The target is a peptidoglycan-binding domain-containing protein from Salegentibacter.

Target sequence: MPTTKISFSKKILKRGDTGEDVVYLQDALKILDFDCGTSDGKFGPMTERALKEFQATNMDLAVTGIFDKDSRENMANVLNSD

Starting antibody Fv, numbered sequentially along each chain: VH: EVQLVESGGGLIQPGGSLRLSCVVSGFTRKIPVVSWIRQAPGKGLEWVSVITLNGGTAYADSVKGRFTISRDSSQNTLYLQMNSLRAEDTAVYYCARLKSYKNAWGQGTLVTVSS VL: DIQMTQSPSPLSASVGDRVTITCQASQDVNGFLNWYQQKPGKAPKLLIHDADILKAGVPSRFSGSGSGTDFTFTISSLQPEDIATYYCQQYYSVSTTFGGGTKVEIK

A model of the two together, with the target as the first chain:
Amino acid sequence: MPTTKISFSKKILKRGDTGEDVVYLQDALKILDFDCGTSDGKFGPMTERALKEFQATNMDLAVTGIFDKDSRENMANVLNSD
Amino acid sequence: EVQLVESGGGLIQPGGSLRLSCVVSGFTRKIPVVSWIRQAPGKGLEWVSVITLNGGTAYADSVKGRFTISRDSSQNTLYLQMNSLRAEDTAVYYCARLKSYKNAWGQGTLVTVSS
Amino acid sequence: DIQMTQSPSPLSASVGDRVTITCQASQDVNGFLNWYQQKPGKAPKLLIHDADILKAGVPSRFSGSGSGTDFTFTISSLQPEDIATYYCQQYYSVSTTFGGGTKVEIK
């Protein structure tokens, strides 16, 4: 089954950010079963908590709630590994 | 809802080997992170091992070098290979999803290590 | 590994008493803390997640509080069906360690 590789923009995302990049993050978190509520493009407390939970499931990520380069690459790798 | 079913427990002599299985169902796309937890008779809960979403593994010091966790995504199953078993490994072994509100536990499988 | 120190163990109380169990982590766990109830012969049952969030369907007499390294679990009015062993568990790290447990008995 062909799968399009998922990639994220290189923008660092954190509490308070808004936009389409945040929607992509929120959708990815939900695919991985981390509850951030509605994908509304607003990086709020639920998105921050869900991201922290994702980071805590990985040995190589700091649990910051910030969607940095390491978190982005790790999440893309997980989403693209089938 | 995620559901977990352990199997493979039994009676084994010291130095022997067993492989435990944990069949996972009810997830949407990816097998969630599932840990092995054990409980010796009359004792508390002890974390044993985990395999992460990216395939990284971690073990309790008491089992390092003897136990190996693995995941077969095609069969939706996690395994715990237990080698060089000792009497102190006697316990009910659970597989469990321990993160957040989507917490789930299997029913447990008994491993008895006795001569 | 993050060590979890739980007290008291054991605990006896009368029906209707307020019961308090504490849990101390060896480092800040960022509120990633669960409380479980376990009855003999059964798998643990989650009562509280994220330190203070009551799981749906769990009676309101159960509550949790705390932050950083220090956490508290409370039963506001002990009932006979609350006889069980209670465990805290951190899930901040991949090695999701447990407290030693508190067996609660009716006096």
């Amino acid at each position: 089954m062909p799968t399009t590789k998922i990639s994220f923009s290189k923008k660092i995302l954190k509490r308070g950010d808004t936009g389409e990049d945040v929607v992509y993050l929120q959708d990815a978190l939900k695919i991985l079963d981390f509850d951030c509520g509605t994908s509304d493009g607003k990086f709020g407390p639920m998105t921050e908590r869900a991201l922290k939970e994702f980071q805590a499931t990985n040995m190589d990520l700091a649990v910051t709630g910030i969607f940095d380069k390491d978190s982005r690459e790790n999440m893309a790798n997980v989403l693209n590994s089938d | 809802e995620v559901q977990l079913v352990e199997s493979g427990g039994g009676l084994i002599q010291p130095g022997g080997s067993l492989r435990l299985s944990c069949v996972v169902s009810g997830f949407t796309r990816k097998i969630p992170v599932v840990s092995w937890i054990r409980q010796a008779p009359g004792k508390g809960l002890e974390w044993v091992s985990v395999i992460t979403l990216n395939g990284g593994t971690a073990y309790a010091d008491s089992v390092k070098g003897r136990f190996t966790i693995s995941r077969d995504s095609s069969q939706n199953t996690l395994y715990l290979q237990m080698n060089s078993l000792r009497a102190e490994d006697t316990a009910v072994y659970y597989c469990a999803r321990l993160k957040s509100y989507k917490n789930a536990w299997g029913q447990g499988t008994l491993v008895t290590v006795s001569s | 590994d993050i060590q979890m120190t739980q007290s008291p163990s054991p605990l006896s109380a009368s029906v209707g008493d307020r019961v308090t169990i504490t849990c101390q982590a060896s480092q800040d766990v960022n509120g990633f803390l669960n409380w479980y109830q376990q009855k003999p012969g059964k798998a643990p049952k989650l009562l509280i997640h994220d330190a203070d969030i009551l799981k749906a369907g769990v009676p309101s007499r159960f509550s949790g509080s705390g932050s950083g390294t220090d956490f508290t679990f409370t039963i506001s009015s002990l009932q006979p069906e609350d006889i069980a062993t209670y465990y805290c568990q951190q899930y901040y790290s991949v090695s999701t360690t447990f407290g030693g447990g508190t067996k609660v008995e009716i006096k």

All structures and outcomes here are computed predictions, untested by experiment.

## Step 1: L:Tyr92

If the binder is given L:tyrosine 92 to valine, it will likely bind about as well as the starting design. (H: and L: mark the binder's heavy and light chains; unprefixed residues are the target's.) In CDR-L3, the tyrosine rests against Val63, while the smaller valine only grazes Val63 and Ala56. The ring seems dispensable, but the substitution is not kept.

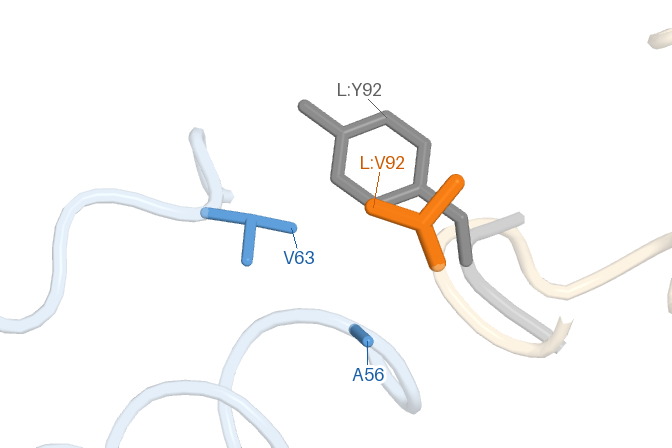
L:tyrosine 92 to valine near Ala56 and Val63, with the old side chain gray, the new one orange and target residues blue. Dashes in these pictures mark polar contacts in a single prediction; a bond that most other predictions lack is treated as absent in the text.

## Step 2: L:Ser93

With L:serine 93 to asparagine, binding likely equals that of the best design so far. Both small polar residues merely brush Ala56 from CDR-L3, so the serine stays.

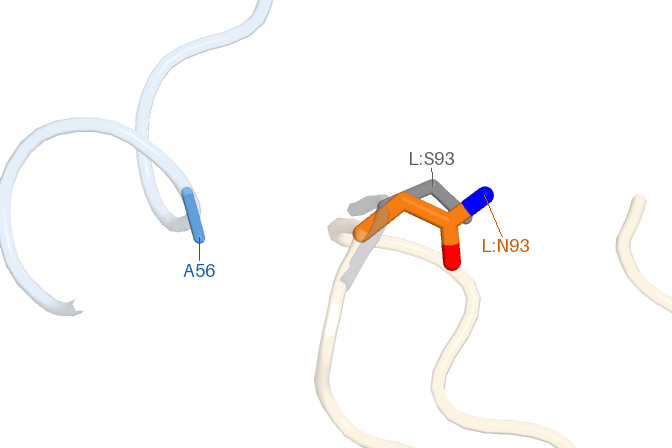
L:serine 93 to asparagine beside Ala56.

## Step 3: L:Phe32

When L:phenylalanine 32 to tyrosine is introduced, the predicted complex is weaker. This CDR-L1 ring lies against Arg49, Lys52, Ala56 and Val63. The added hydroxyl may be hard to accommodate there, though the variant has no reliable placement to confirm this. Phenylalanine remains.

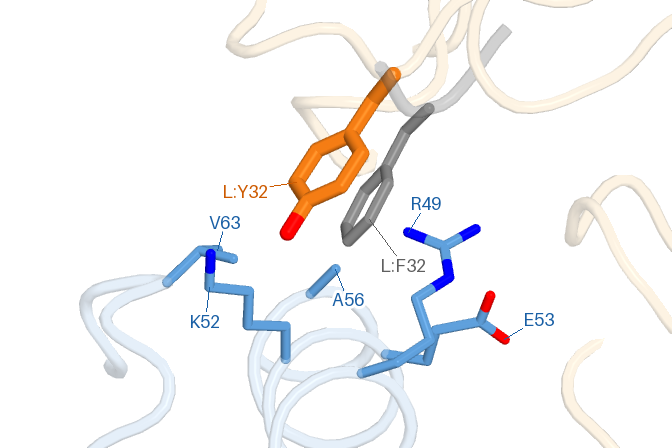
L:phenylalanine 32 to tyrosine among Arg49, Lys52, Glu53, Ala56 and Val63.

## Step 4: H:Arg29, H:Lys30, H:Pro32

Together, H:arginine 29 to serine, H:lysine 30 to serine and H:proline 32 to isoleucine produce looser predicted binding and are dropped. In CDR-H1, the arginine leans on Ile31 and the proline has no lasting target contact. The lysine lies along Leu32, hydrogen-bonds to the Val78 and Ser81 backbone, and pairs with Asp82. The variant's position on the target is uncertain, and no single substitution can be blamed.

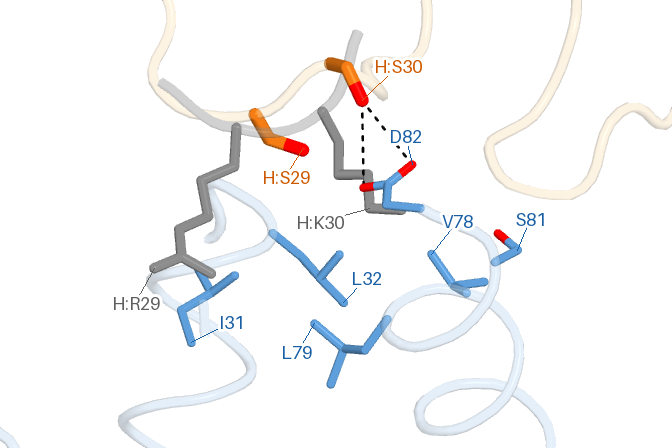
H:lysine 30 to serine and H:arginine 29 to serine near Ile31, Leu32, Val78, Ser81 and Asp82.

## Step 5: H:Lys30, H:Asn54, H:Arg97

For H:lysine 30 to glutamine, H:asparagine 54 to valine and H:arginine 97 to leucine, predicted binding is much lower, and the set is discarded. The asparagine in CDR-H2 only skims the target, but the lysine and the CDR-H3 arginine form salt bridges with Asp82 and Asp33. Neutral replacements cannot, which may contribute, although no dependable structure emerges to show it.

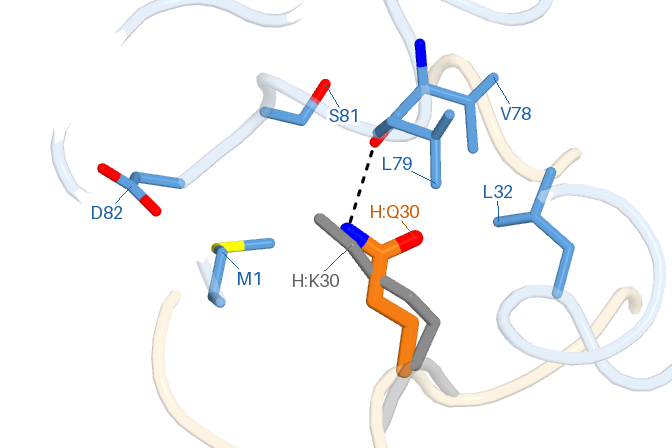
H:lysine 30 to glutamine near Leu32, Val78, Ser81 and Asp82.

## Step 6: H:Lys30

Per the model, binding after H:lysine 30 to tyrosine moves neither up nor down. Tyrosine gives up the Asp82 salt bridge but nestles against Ile31, Leu32 and Leu79 and hydrogen-bonds to the Leu79 backbone. A long side chain with a donor at its tip apparently suffices without a charge. Lysine is retained.

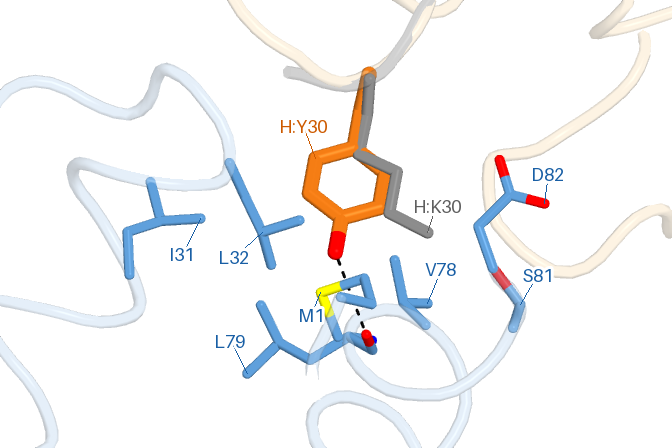
H:lysine 30 to tyrosine near Ile31, Leu32, Leu79 and Asp82.

## Step 7: H:Arg29

Given H:arginine 29 to lysine, the binder will likely bind no differently. Either long side chain rests on Ile31. Elsewhere, H:Tyr101 loses its hydrogen bond to Asp35 and L:Asp50 its packing against Arg49, without evident cost. Arginine stays.

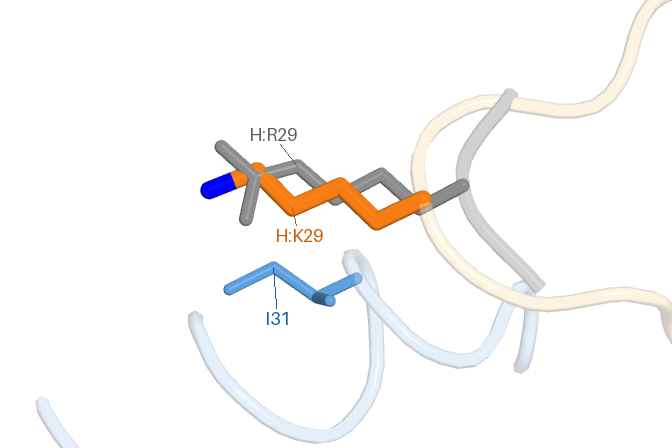
H:arginine 29 to lysine beside Ile31.

## Step 8: L:Gly31

With L:glycine 31 to aspartate, binding is likely better than that of the best design so far. Glycine in CDR-L1 offers Arg49 only a backbone hydrogen bond, whereas aspartate forms a salt bridge, plausibly a better match for this positive helix residue. L:Val94 also gains contact with Asn58. The substitution is carried forward.

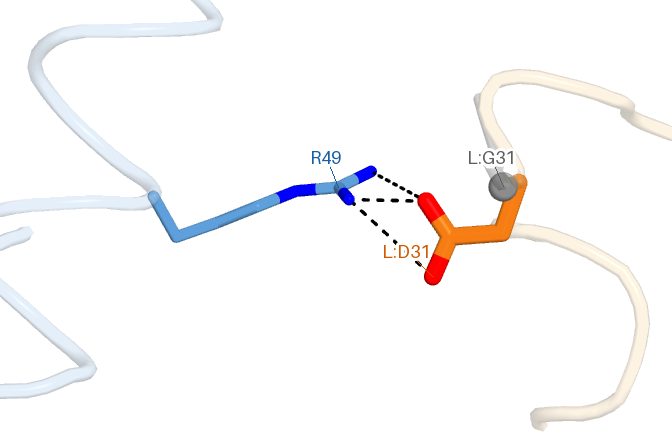
L:glycine 31 to aspartate beside Arg49.

## Step 9: L:Tyr91

When L:tyrosine 91 to leucine is introduced, the modelled complex is weaker. The CDR-L3 tyrosine hydrogen-bonds to Arg49, while leucine has no polar group and just skims Ala56. In CDR-H3, H:Lys99 shifts from Thr57 to Asp33 and Phe34, and H:Lys102 loses its Asp33 salt bridge. Either lost polar link could matter, and tyrosine stays.

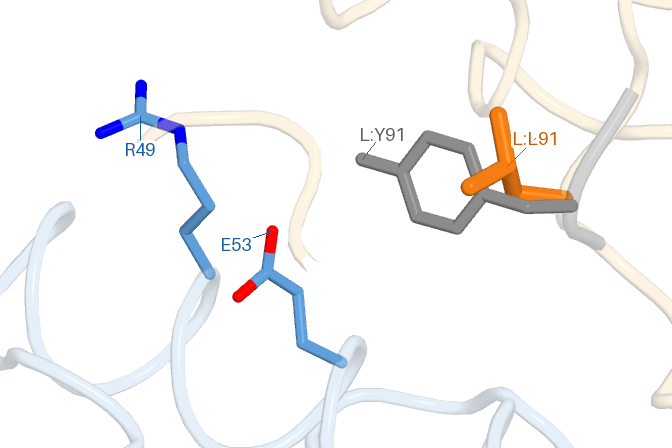
L:tyrosine 91 to leucine near Arg49 and Glu53.

## Step 10: H:Lys99, H:Lys102, L:Ser93

Combined, H:lysine 99 to serine, H:lysine 102 to tyrosine and L:serine 93 to asparagine produce tighter predicted binding, and all are kept. H:Ser99 gives up contact with Thr57 and grazes Glu53, H:Tyr102 lies against Asp33 without the lysine's salt bridge, and L:Asn93 still brushes Ala56.

H:Arg97 also loses its Asp33 salt bridge, and H:Leu53 leaves Phe34. Meanwhile H:Thr28 settles against Ile31 and hydrogen-bonds to Asp33 through backbone and side chain. That rearrangement may explain the gain, which cannot be assigned to one substitution.

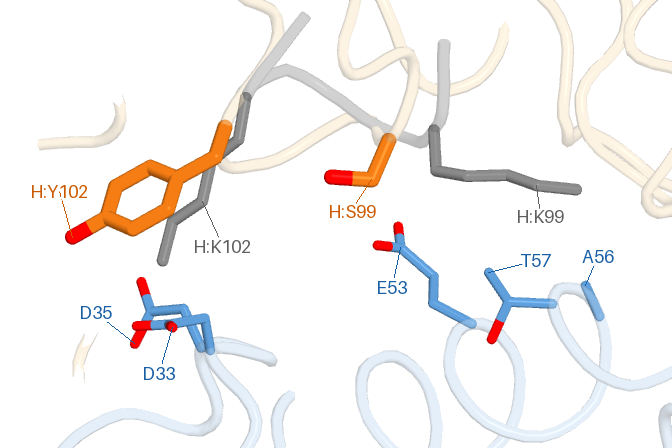
H:lysine 102 to tyrosine and H:lysine 99 to serine near Asp33, Asp35, Glu53 and Thr57.

## Step 11: H:Thr28, L:Asp50, L:Tyr92

For H:threonine 28 to isoleucine, L:aspartate 50 to isoleucine and L:tyrosine 92 to aspartate, expected binding is far lower, and none is kept. H:Ile28 loses the threonine's hold on Ile31 and Asp33. L:Ile50 in CDR-L2 removes a like charge near Glu53, but also a salt bridge to Arg49, and L:Asp92 hardly reaches Val63.

L:Phe32 and L:Tyr91 lose Arg49 too, and H:Asn54 its hydrogen bond to Asn77. A few gains around Asp33 and Phe34 apparently cannot offset these combined losses.

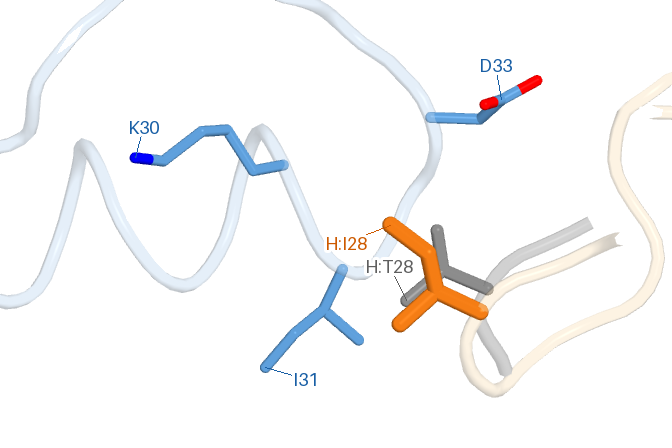
H:threonine 28 to isoleucine near the target's Lys30, Ile31 and Asp33.

## Step 12: L:Val94

Per the model, binding after L:valine 94 to proline moves upward, and the proline is adopted. Both residues sit against Thr57, Asn58 and Met59, so the contacts do not explain the gain. Proline may stiffen CDR-L3 in a suitable shape.

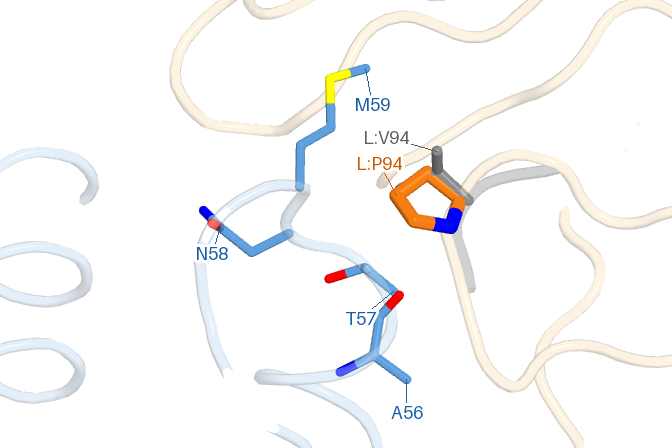
L:valine 94 to proline beside Thr57, Asn58 and Met59.

## Step 13: H:Lys30, L:Phe32, L:Asn93

If the binder is given H:lysine 30 to glycine, L:phenylalanine 32 to tyrosine and L:asparagine 93 to serine, it will likely bind far worse. Glycine removes the side chain reaching Leu32, Val78, Leu79 and Ser81, the tyrosine was already unfavorable alone, and L:Asn93 is peripheral. With no trustworthy placement, their shares are unclear. All are dropped.

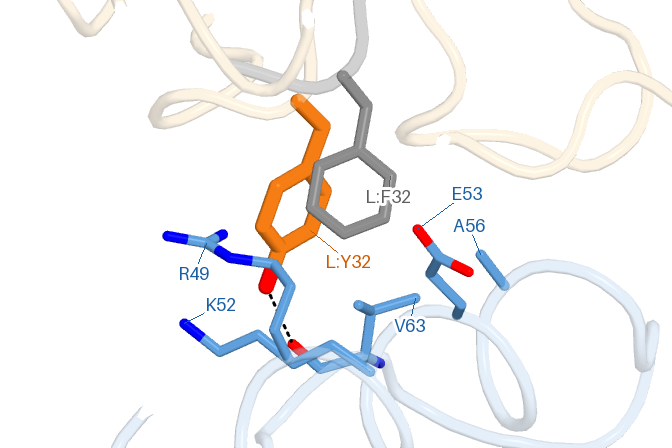
L:phenylalanine 32 to tyrosine among Arg49, Lys52, Glu53, Ala56 and Val63.

## Step 14: H:Lys30

With H:serine replacing lysine at position 30, binding is likely far worse than that of the best design so far. Serine only grazes Ile31, Leu32 and Asp33, losing the lysine's packing and its hydrogen bonds to Val78 and Ser81. H:Thr28 also slips off Ile31. Since tyrosine was tolerated earlier, reach probably matters more than charge. Lysine stays.

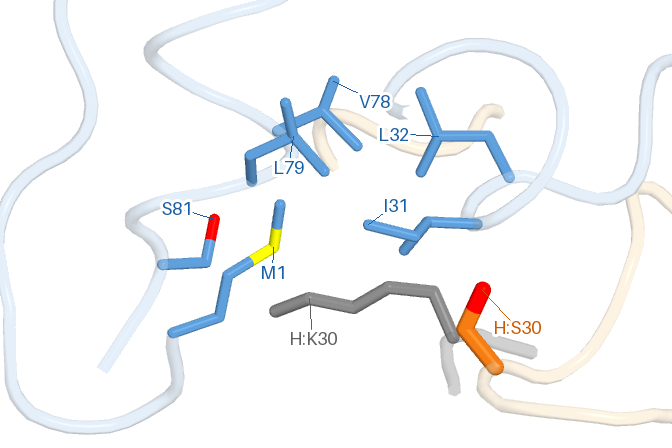
H:lysine 30 to serine near Ile31, Leu32, Val78, Leu79 and Ser81.

## Step 15: H:Ile31

When H:isoleucine 31 to phenylalanine is introduced, the predicted complex is essentially no different. Neither residue keeps contact with the target from this CDR-H1 position. H:Leu53 regains Phe34, and H:Arg97 trades a hydrogen bond to the Asp33 backbone for a salt bridge. The substitution is not kept.

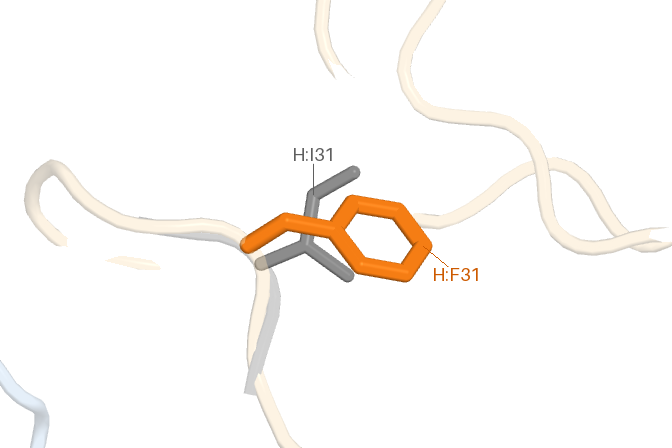
H:isoleucine 31 to phenylalanine, with no target residue close enough to draw.

## The overall best design

The design from step 12 carries H:Ser99, H:Tyr102, L:Asp31, L:Asn93 and L:Pro94. It has a confidently modelled interface and is predicted to bind far better than the start.

Sequence: VH: EVQLVESGGGLIQPGGSLRLSCVVSGFTRKIPVVSWIRQAPGKGLEWVSVITLNGGTAYADSVKGRFTISRDSSQNTLYLQMNSLRAEDTAVYYCARLSSYYNAWGQGTLVTVSS VL: DIQMTQSPSPLSASVGDRVTITCQASQDVNDFLNWYQQKPGKAPKLLIHDADILKAGVPSRFSGSGSGTDFTFTISSLQPEDIATYYCQQYYNPSTTFGGGTKVEIK

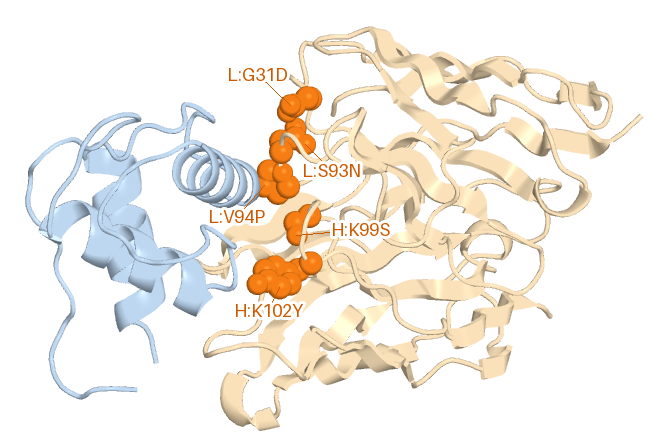
The final complex, with the target pale blue, the binder pale orange and side chains that differ from the start as orange spheres.

## What this target wants

Around Arg49, the predictions favor acidic and hydrogen-bonding partners (L:Asp31, L:Asp50 and L:Tyr91), with phenylalanine at L:32 lying along the helix. Near Leu32 and Leu79, they favor a long hydrogen-bond donor at H:30, either lysine or tyrosine. Proline at L:94 suits Thr57 through Met59. The best design meets Asp33 and Asp35 with hydrogen bonds and aromatic packing from H:Thr28, H:Arg97, H:Tyr101 and H:Tyr102, although these were not tested singly.

Positions H:29, H:31, L:92 and L:93 tolerate the single substitutions tried. The predictions argue against a short side chain at H:30, tyrosine at L:32 and stripping polar partners from Arg49.